# A nanobody against the strand and helix face of a cyclic nucleotide-binding domain-containing protein

The surface this nanobody covers is made of a beta strand, a neighbouring helix and the loop that runs from that helix to the end of the chain. It belongs to the target, a cyclic nucleotide-binding domain-containing protein.

Target sequence: MKSGNFIELTFVVKGELQVEFINVEHVSRIMYVDDKPFIGMLGQAYTRQLTETSMQELTECINLENN

Starting nanobody: QVQLQESGGGLVQPGSSLRLSCAASGFKSDYGFYHWVRQAPGKGPEWVSIILYNGKRKNYATSVKGRFSISRDNPSKTLYLQMNSLRPEDSAVYYCARSKEIRIKGGHFTGAIDYRGQGTQVTVSS

Backbone model:
Amino acid sequence: MKSGNFIELTFVVKGELQVEFINVEHVSRIMYVDDKPFIGMLGQAYTRQLTETSMQELTECINLENN
Amino acid sequence: QVQLQESGGGLVQPGSSLRLSCAASGFKSDYGFYHWVRQAPGKGPEWVSIILYNGKRKNYATSVKGRFSISRDNPSKTLYLQMNSLRPEDSAVYYCARSKEIRIKGGHFTGAIDYRGQGTQVTVSS
């Protein structure tokens, strides 16, 4: 669910689901590690695991516009 | 062994269409991001289009938006680039590529590549 620059993402934390609103402008990388989706945030060295559905929603928010 | 093989390039006149194909083999997993990247002589690489492994999320560089269409056939693992209304400035070697990570700044894709093919030449000349 998206509201302005924020998107609702579901994280996998120690086998349990955790829902958070995330500012898309603060996302620095998205990746697959061992076929599991992860997100990296600006200013954070570690990554966090997402559900696959949340990765797909997040990917739809990323913009290839050069400007 | 991982391989990406582009095909479908050629010499065409302005306004023509071409369809590029990219056959992928040897990957342990389909997960990741698939790309078309082009490079003209003496120029740096230009990202043309990106698609998520499952075909649902895709995007284009402004220079090709509305003229090019990326797609992927999941069963055959074949990536396509339909190029319409070709212009001389579209002339380049076109590469398909795959990455497991993409980098983003301010909501915009900035790059990443793990593997790429050897390229197929597209030449658009009057």
């Amino acid at each position: 669910m998206k509201s302005g620059n924020f998107i609702e993402l579901t994280f996998v934390v120690k086998g349990e689901l955790q829902v958070e609103f995330i500012n898309v402008e603060h996302v620095s990388r998205i990746m697959y590690v061992d076929d599991k989706p992860f997100i990296g945030m600006l200013g954070q060295a570690y990554t966090r695991q997402l559900t696959e559905t949340s990765m797909q929603e997040l990917t739809e928010c990323i913009n290839l516009e050069n400007n | 062994q991982v391989q990406l093989q582009e095909s479908g390039g050629g010499l065409v006149q302005p306004g023509s269409s071409l369809r590029l194909s990219c056959a992928a083999s040897g990957f342990k997993s389909d997960y990741g991001f698939y790309h078309w990247v082009r490079q003209a002589p003496g120029k740096g690489p230009e990202w043309v289009s990106i698609i998520l492994y499952n075909g649902k999320r895709k995007n284009y560089a402004t220079s090709v938006k509305g003229r090019f269409s990326i797609s992927r056939d999941n069963p055959s693992k074949t990536l396509y680039l339909q190029m319409n209304s070709l212009r001389p400035e579209d002339s380049a070697v076109y590469y398909c590529a795959r990455s497991k990570e993409i980098r983003i700044k301010g909501g915009h894709f900035t790059g990443a590549i793990d593997y790429r093919g050897q390229g197929t030449q597209v030449t658009v000349s009057s």

All structures and binding outcomes here are computational estimates, and none has been measured. Each trial makes a substitution in the current lead, the best design so far. Residues are numbered sequentially along each chain, not by an antibody scheme.

## CDR3 beside the strand and terminal loop

With G107Q, the binder ends up with far worse predicted binding. Its Gly107 makes a backbone hydrogen bond with the target's Asn63, whereas the glutamine variant cannot be placed reliably. This spot may need glycine's small size or backbone freedom, and the starting design remains the current lead.

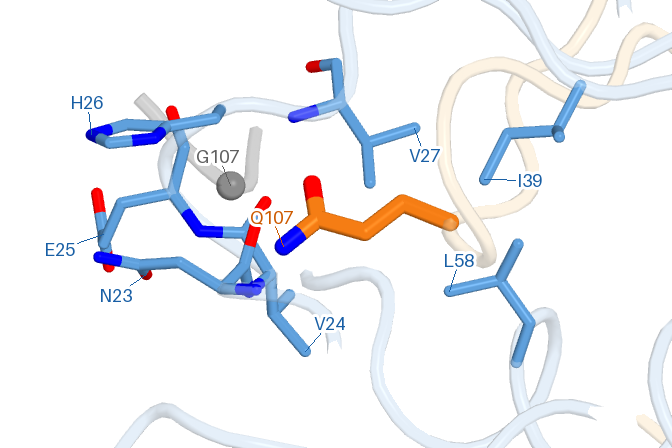
G107Q overlaid on the earlier pose, with the old residue gray, the new one orange and target residues, including Val24, Glu25 and Val27, blue. In every panel, a dashed line is a polar contact in that particular model; the text follows the consensus of the predictions, so the two can differ.

With I104V introduced, predicted affinity holds about steady. The binder's Ile104 touches the target's Val27, Ser28, Arg29, Ile30 and Ile62. Valine keeps only the Ile62 contact and the backbone hydrogen bond to Ser28, which suggests that a smaller hydrophobic side chain is enough. With no gain, isoleucine stays.

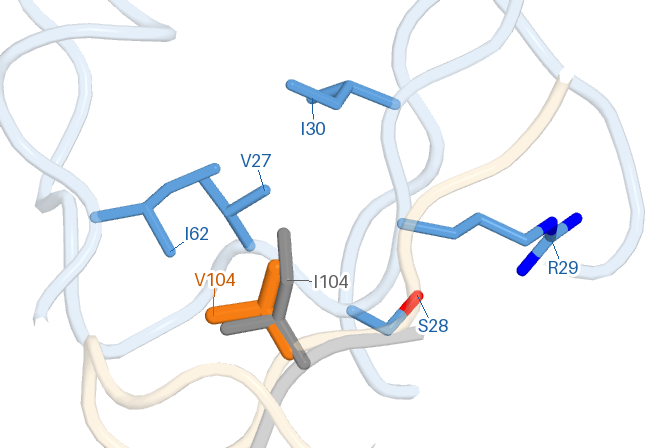
I104V beside the target's Val27 to Ile30 and Ile62.

## CDR1 and CDR2 facing the helix

The predicted effect of Y53A is an increase in binding. The binder's Tyr53 lies against the target's Tyr32 and Glu52 and hydrogen bonds to the latter, while alanine makes no lasting contact. New hydrogen bonds join the binder's Asn54 to target Glu52 and its Asn59 to the backbone of target Thr59, although some CDR3 contacts are lost. Removing the ring may let CDR2 settle more comfortably. This variant becomes the current lead.

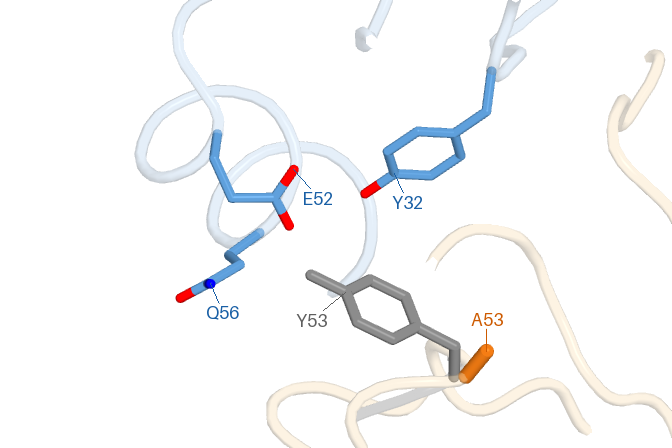
Y53A near the target's Tyr32, Glu52 and Gln56.

As for L52S, the binder is expected to bind far worse. Its Leu52 rests on Gln56 and Thr59 of the target's helix, and with serine no dependable arrangement of the complex emerges. A short polar side chain probably cannot cover that patch as leucine does.

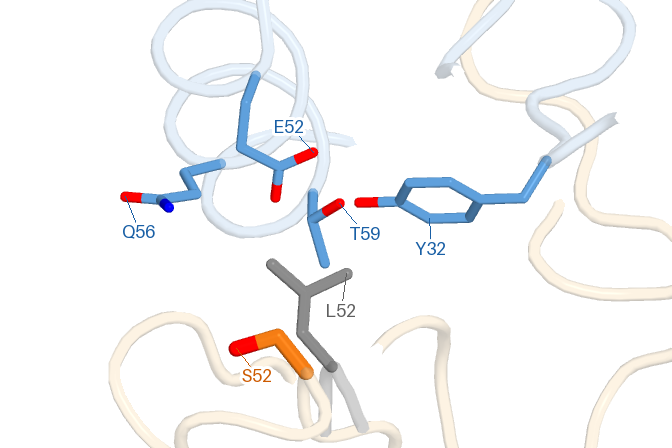
L52S overlaid on the earlier pose, near the target's Tyr32, Gln56 and Thr59.

With F33K in place, modelled affinity falls sharply. Phe33 of CDR1 sits between strand and helix, among the target's Ile30, Tyr32 and Met55. The lysine variant's placement is uncertain, plausibly because burying a charge among these largely nonpolar side chains is costly.

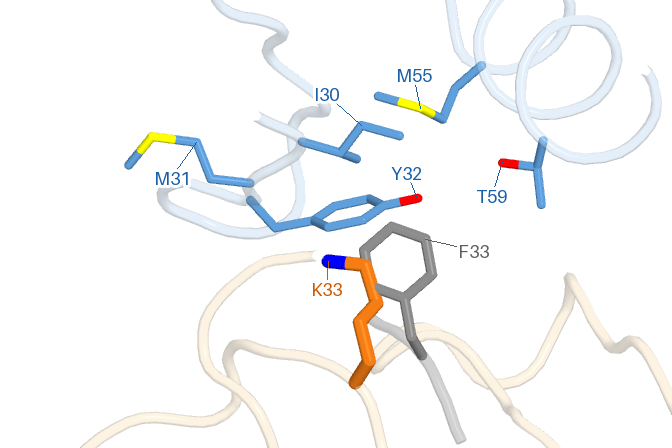
F33K among the target's Ile30, Tyr32 and Met55.

For L52I, the computed change in binding is a decrease. Isoleucine keeps leucine's contact with the target's Gln56 but trades Thr59 for Met55, and the binder's Asn59 loses its hydrogen bond to target Thr59. The side chains are equal in size, so branching closer to the backbone seems to fit this helix less well.

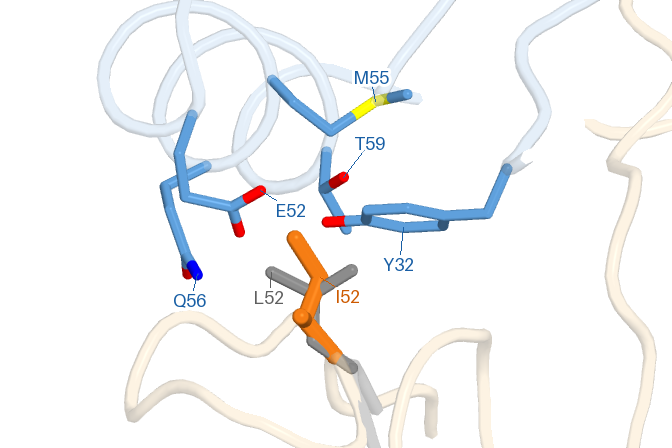
L52I beside the target's Met55, Gln56 and Thr59.

## Along the target's strand

I104E leaves the binder with much weaker predicted binding. Glutamate retains the backbone hydrogen bond and contact with the target's Ser28, but gives up isoleucine's contacts with Val27, Arg29 and Ile62. Since valine is tolerated in the starting design, the likely problem is a charged group in a hydrophobic spot.

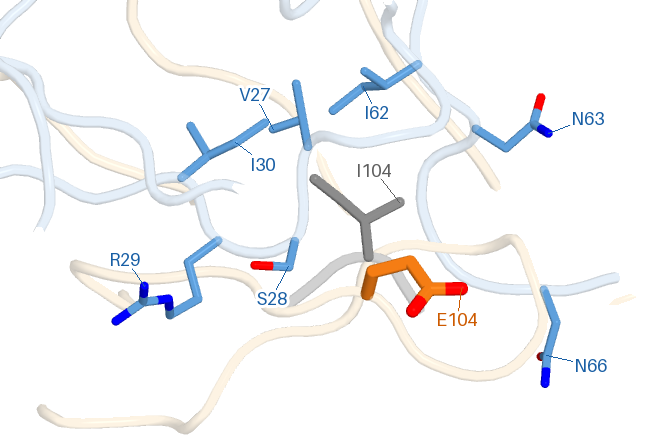
I104E near the target's Val27, Ser28, Arg29 and Ile62.

When F33H is introduced, predicted affinity drops steeply. Phenylalanine's contacts with the target's Ile30, Tyr32 and Met55 give way to a complex too uncertain to interpret. Histidine is aromatic too, but smaller and more polar, so a ring alone appears insufficient.

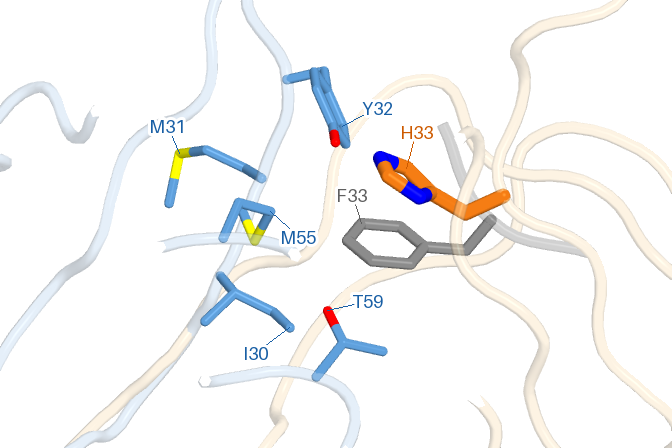
F33H overlaid on the earlier pose, among the target's Ile30, Tyr32 and Met55.

## Polar side chains of CDR3 and CDR2

The prediction for K105E is essentially no change in binding. The binder's Lys105 only grazes the target's Ser28 and Leu42, and glutamate finds no consistent partner. Reversing the charge probably matters little because the side chain is hardly engaged. The current lead keeps lysine.

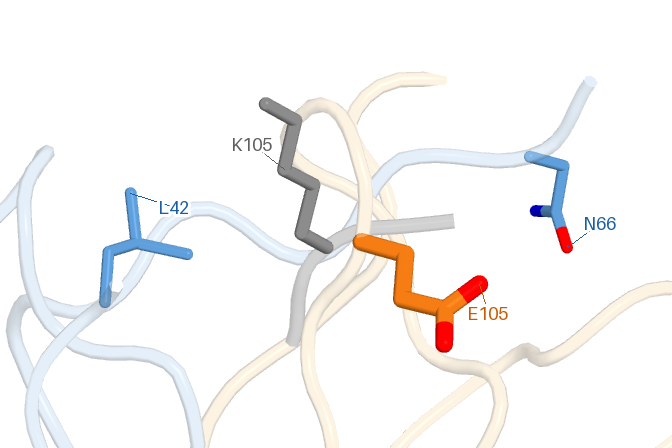
K105E with the target's Leu42 and Asn66.

As for N54R, the binder ends up binding worse in the prediction. Its Asn54 hydrogen bonds to the target's Glu52. Arginine might look like a natural partner for that acid, yet it forms no stable target contact, perhaps because it is too long for the gap. Asparagine stays.

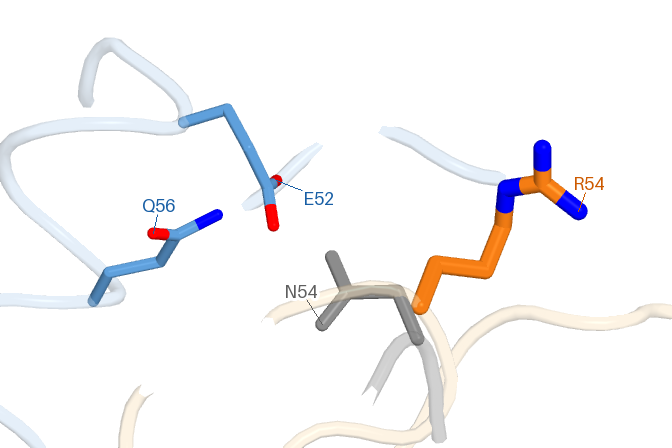
N54R near the target's Glu52 and Gln56.

## Between strand and helix

With F33W introduced, predicted affinity rises. Tryptophan keeps phenylalanine's contacts with the target's Ile30, Tyr32 and Met55, reaches Met31 and adds a hydrogen bond to Thr59. The larger ring seems to fill the space better while offering its NH to a polar neighbour. Elsewhere, the binder's Ile50 and Ile102 gain contact with target Leu64, while its Asn54 lets go of target Glu52. The current lead now carries Y53A and F33W.

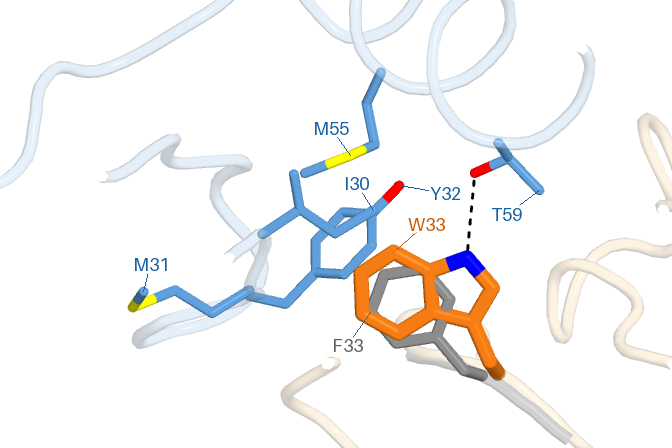
F33W among the target's Ile30, Met31, Tyr32, Met55 and Thr59.

For W33L, the computed result is a large decrease in binding. The binder's Trp33 spans the target's strand and helix, while the leucine variant has no trustworthy docked position. Leucine offers neither the broad ring nor the hydrogen bond donor, suggesting that hydrophobicity alone is not enough here.

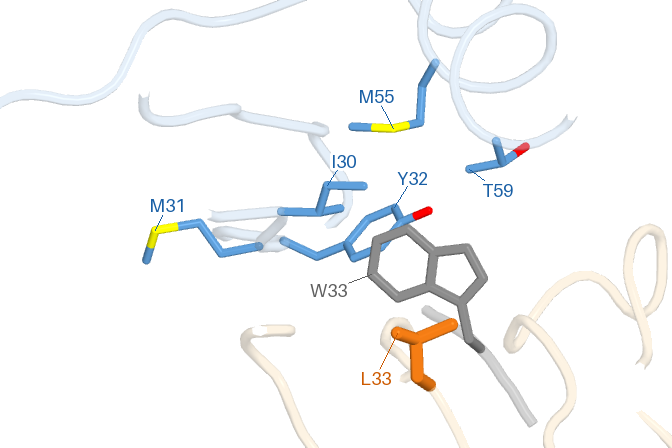
W33L among the target's Ile30, Tyr32, Met55 and Thr59.

## From the helix to the terminal loop

With G107K, the binder is expected to end up binding far worse. In the current lead, Gly107 shares a backbone hydrogen bond with the target's Glu65, and the lysine variant cannot be positioned with any certainty. Neutral glutamine also fares badly, which points to size or backbone shape more than charge.

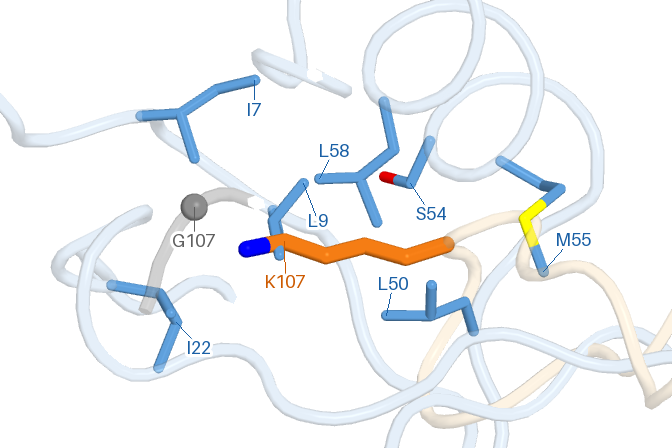
G107K overlaid on the earlier pose, with target residues including Ile22, Met55 and Leu58.

Once L52F is introduced, modelled affinity falls. Phenylalanine keeps leucine's contacts with the target's Tyr32, Gln56 and Thr59 and adds Met55. However, the binder's Arg57 and Asn59 both lose interactions with target Thr59. The bulkier ring may gain its extra contact at its neighbours' expense, and leucine stays.

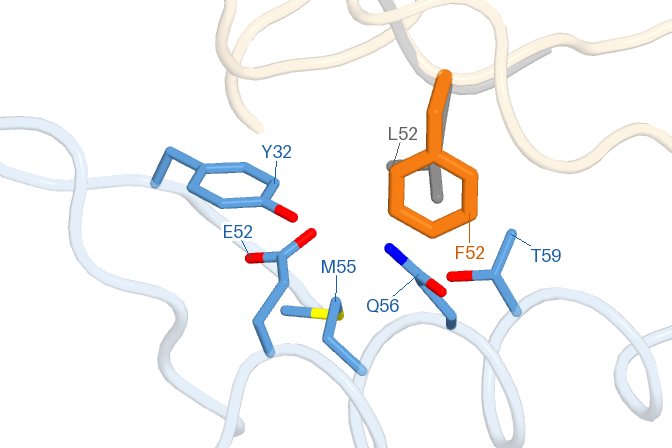
L52F beside the target's Tyr32, Met55, Gln56 and Thr59.

The predicted change for I102M is a large loss of binding. Like the binder's Ile102, methionine touches the target's Ile30 and pairs with its backbone, but the contact with target Leu64 disappears. The binder's Arg57 and Asn59 also lose their links to target Thr59. A flexible, unbranched chain may brace this region less well, though the contacts do not fully explain so large a drop.

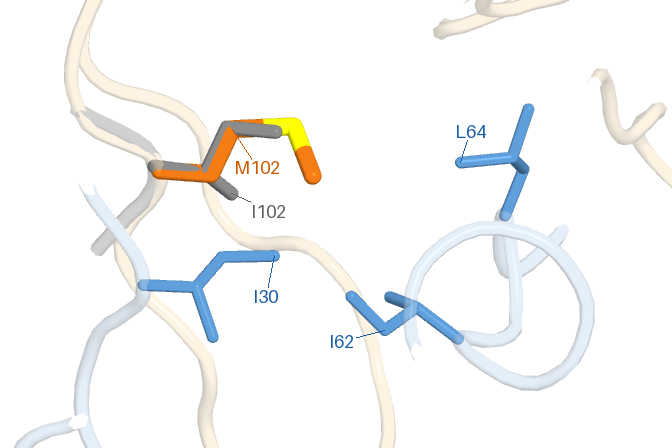
I102M near the target's Ile30, Ile62 and Leu64.

As for F109I, the binder comes out with better predicted binding. Both side chains lean on the target's Leu64, but the backbone hydrogen bond moves from target Glu65 to Asn63. The binder's Gly107 also bonds to Asn63 again, while its Ile102 and Ile104 gain contacts with target Ile62 and Ile30, respectively. Some other contacts go, but the smaller side chain may let CDR3 seat more snugly. F109I joins Y53A and F33W in the current lead.

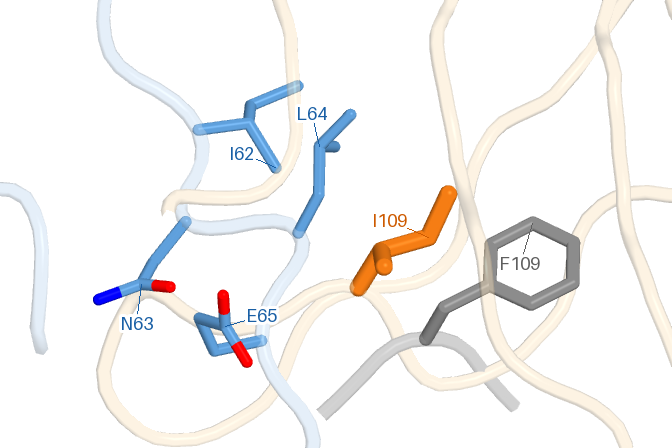
F109I beside the target's Ile62, Asn63, Leu64 and Glu65.

With I50V in place, computed affinity falls a long way. The binder's Ile50 touches both Thr59 in the target's helix and Leu64 in its terminal loop, and the valine variant yields no reliable complex. Valine is just one carbon smaller, but that reach may be needed to bridge them. Isoleucine stays.

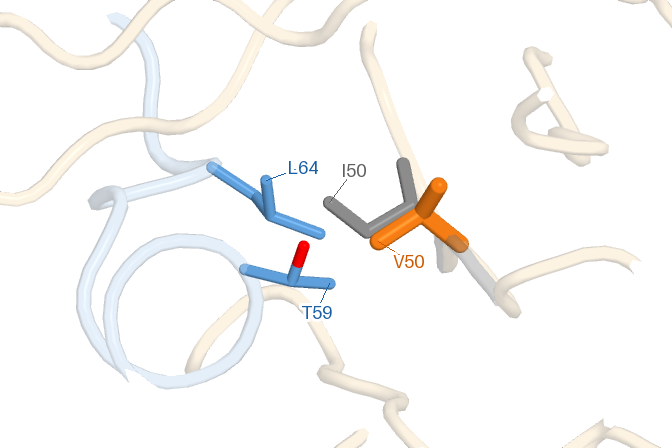
I50V overlaid on the earlier pose, with the target's Thr59 and Leu64.

## The strand at Tyr32

For K100Y, the prediction shows little change in binding. Lysine and tyrosine at this CDR3 position make the same backbone hydrogen bond with the target's Tyr32, which probably explains why the side chain matters so little. The substitution is not carried forward.

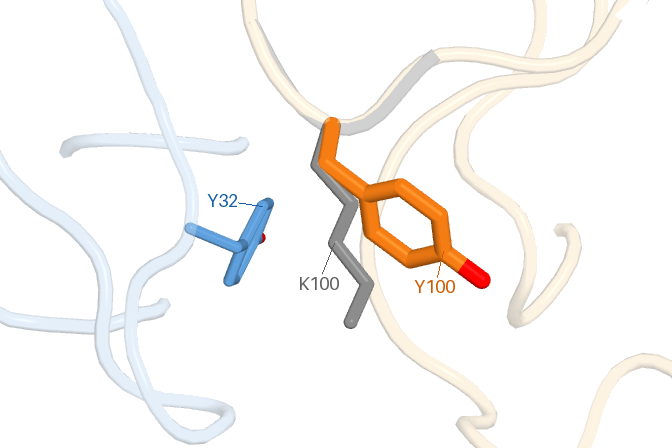
K100Y beside the target's Tyr32.

## What this surface wants from a binder

The best design of the series combines F33W, Y53A and F109I. It is predicted to bind far better than the start, and its interface is modelled with confidence.

Final nanobody: QVQLQESGGGLVQPGSSLRLSCAASGFKSDYGWYHWVRQAPGKGPEWVSIILANGKRKNYATSVKGRFSISRDNPSKTLYLQMNSLRPEDSAVYYCARSKEIRIKGGHITGAIDYRGQGTQVTVSS

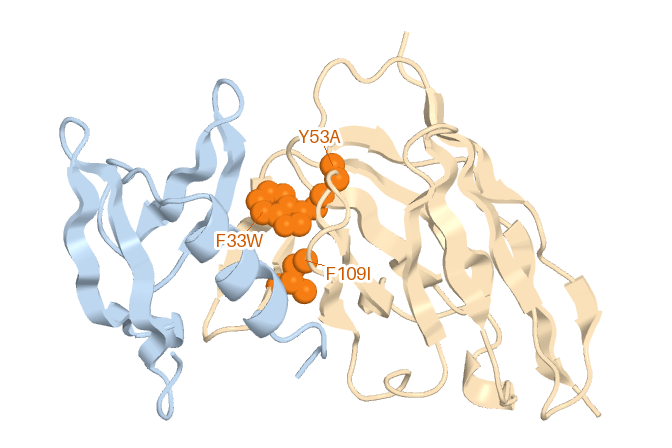
The final complex, with the target pale blue, the binder pale orange and the side chains that differ from the start as orange spheres.

The predictions favor a large aromatic side chain at binder position 33, between the target's Ile30, Tyr32 and Met55. Tryptophan, which also hydrogen bonds to target Thr59, does best, followed by phenylalanine, while lysine, histidine and leucine do poorly. Against the helix, they favor closely matched aliphatic shapes in CDR2: isoleucine over valine at 50, and leucine over serine, isoleucine or phenylalanine at 52. At 53, alanine is preferred to tyrosine despite making no lasting contact.

In CDR3, the favored design pairs its backbone with the target's strand and terminal loop, and sets branched hydrophobic side chains against target Ile30, Ile62 and Leu64. That means isoleucine at binder positions 102 and 109 and isoleucine or valine at 104, with glycine kept at 107. Positions 100 and 105 tolerate the substitutions tried. The changes to avoid, by these predictions, are a charged side chain in the hydrophobic sites at 33 and 104, a long one at 107, methionine at 102 and arginine at 54.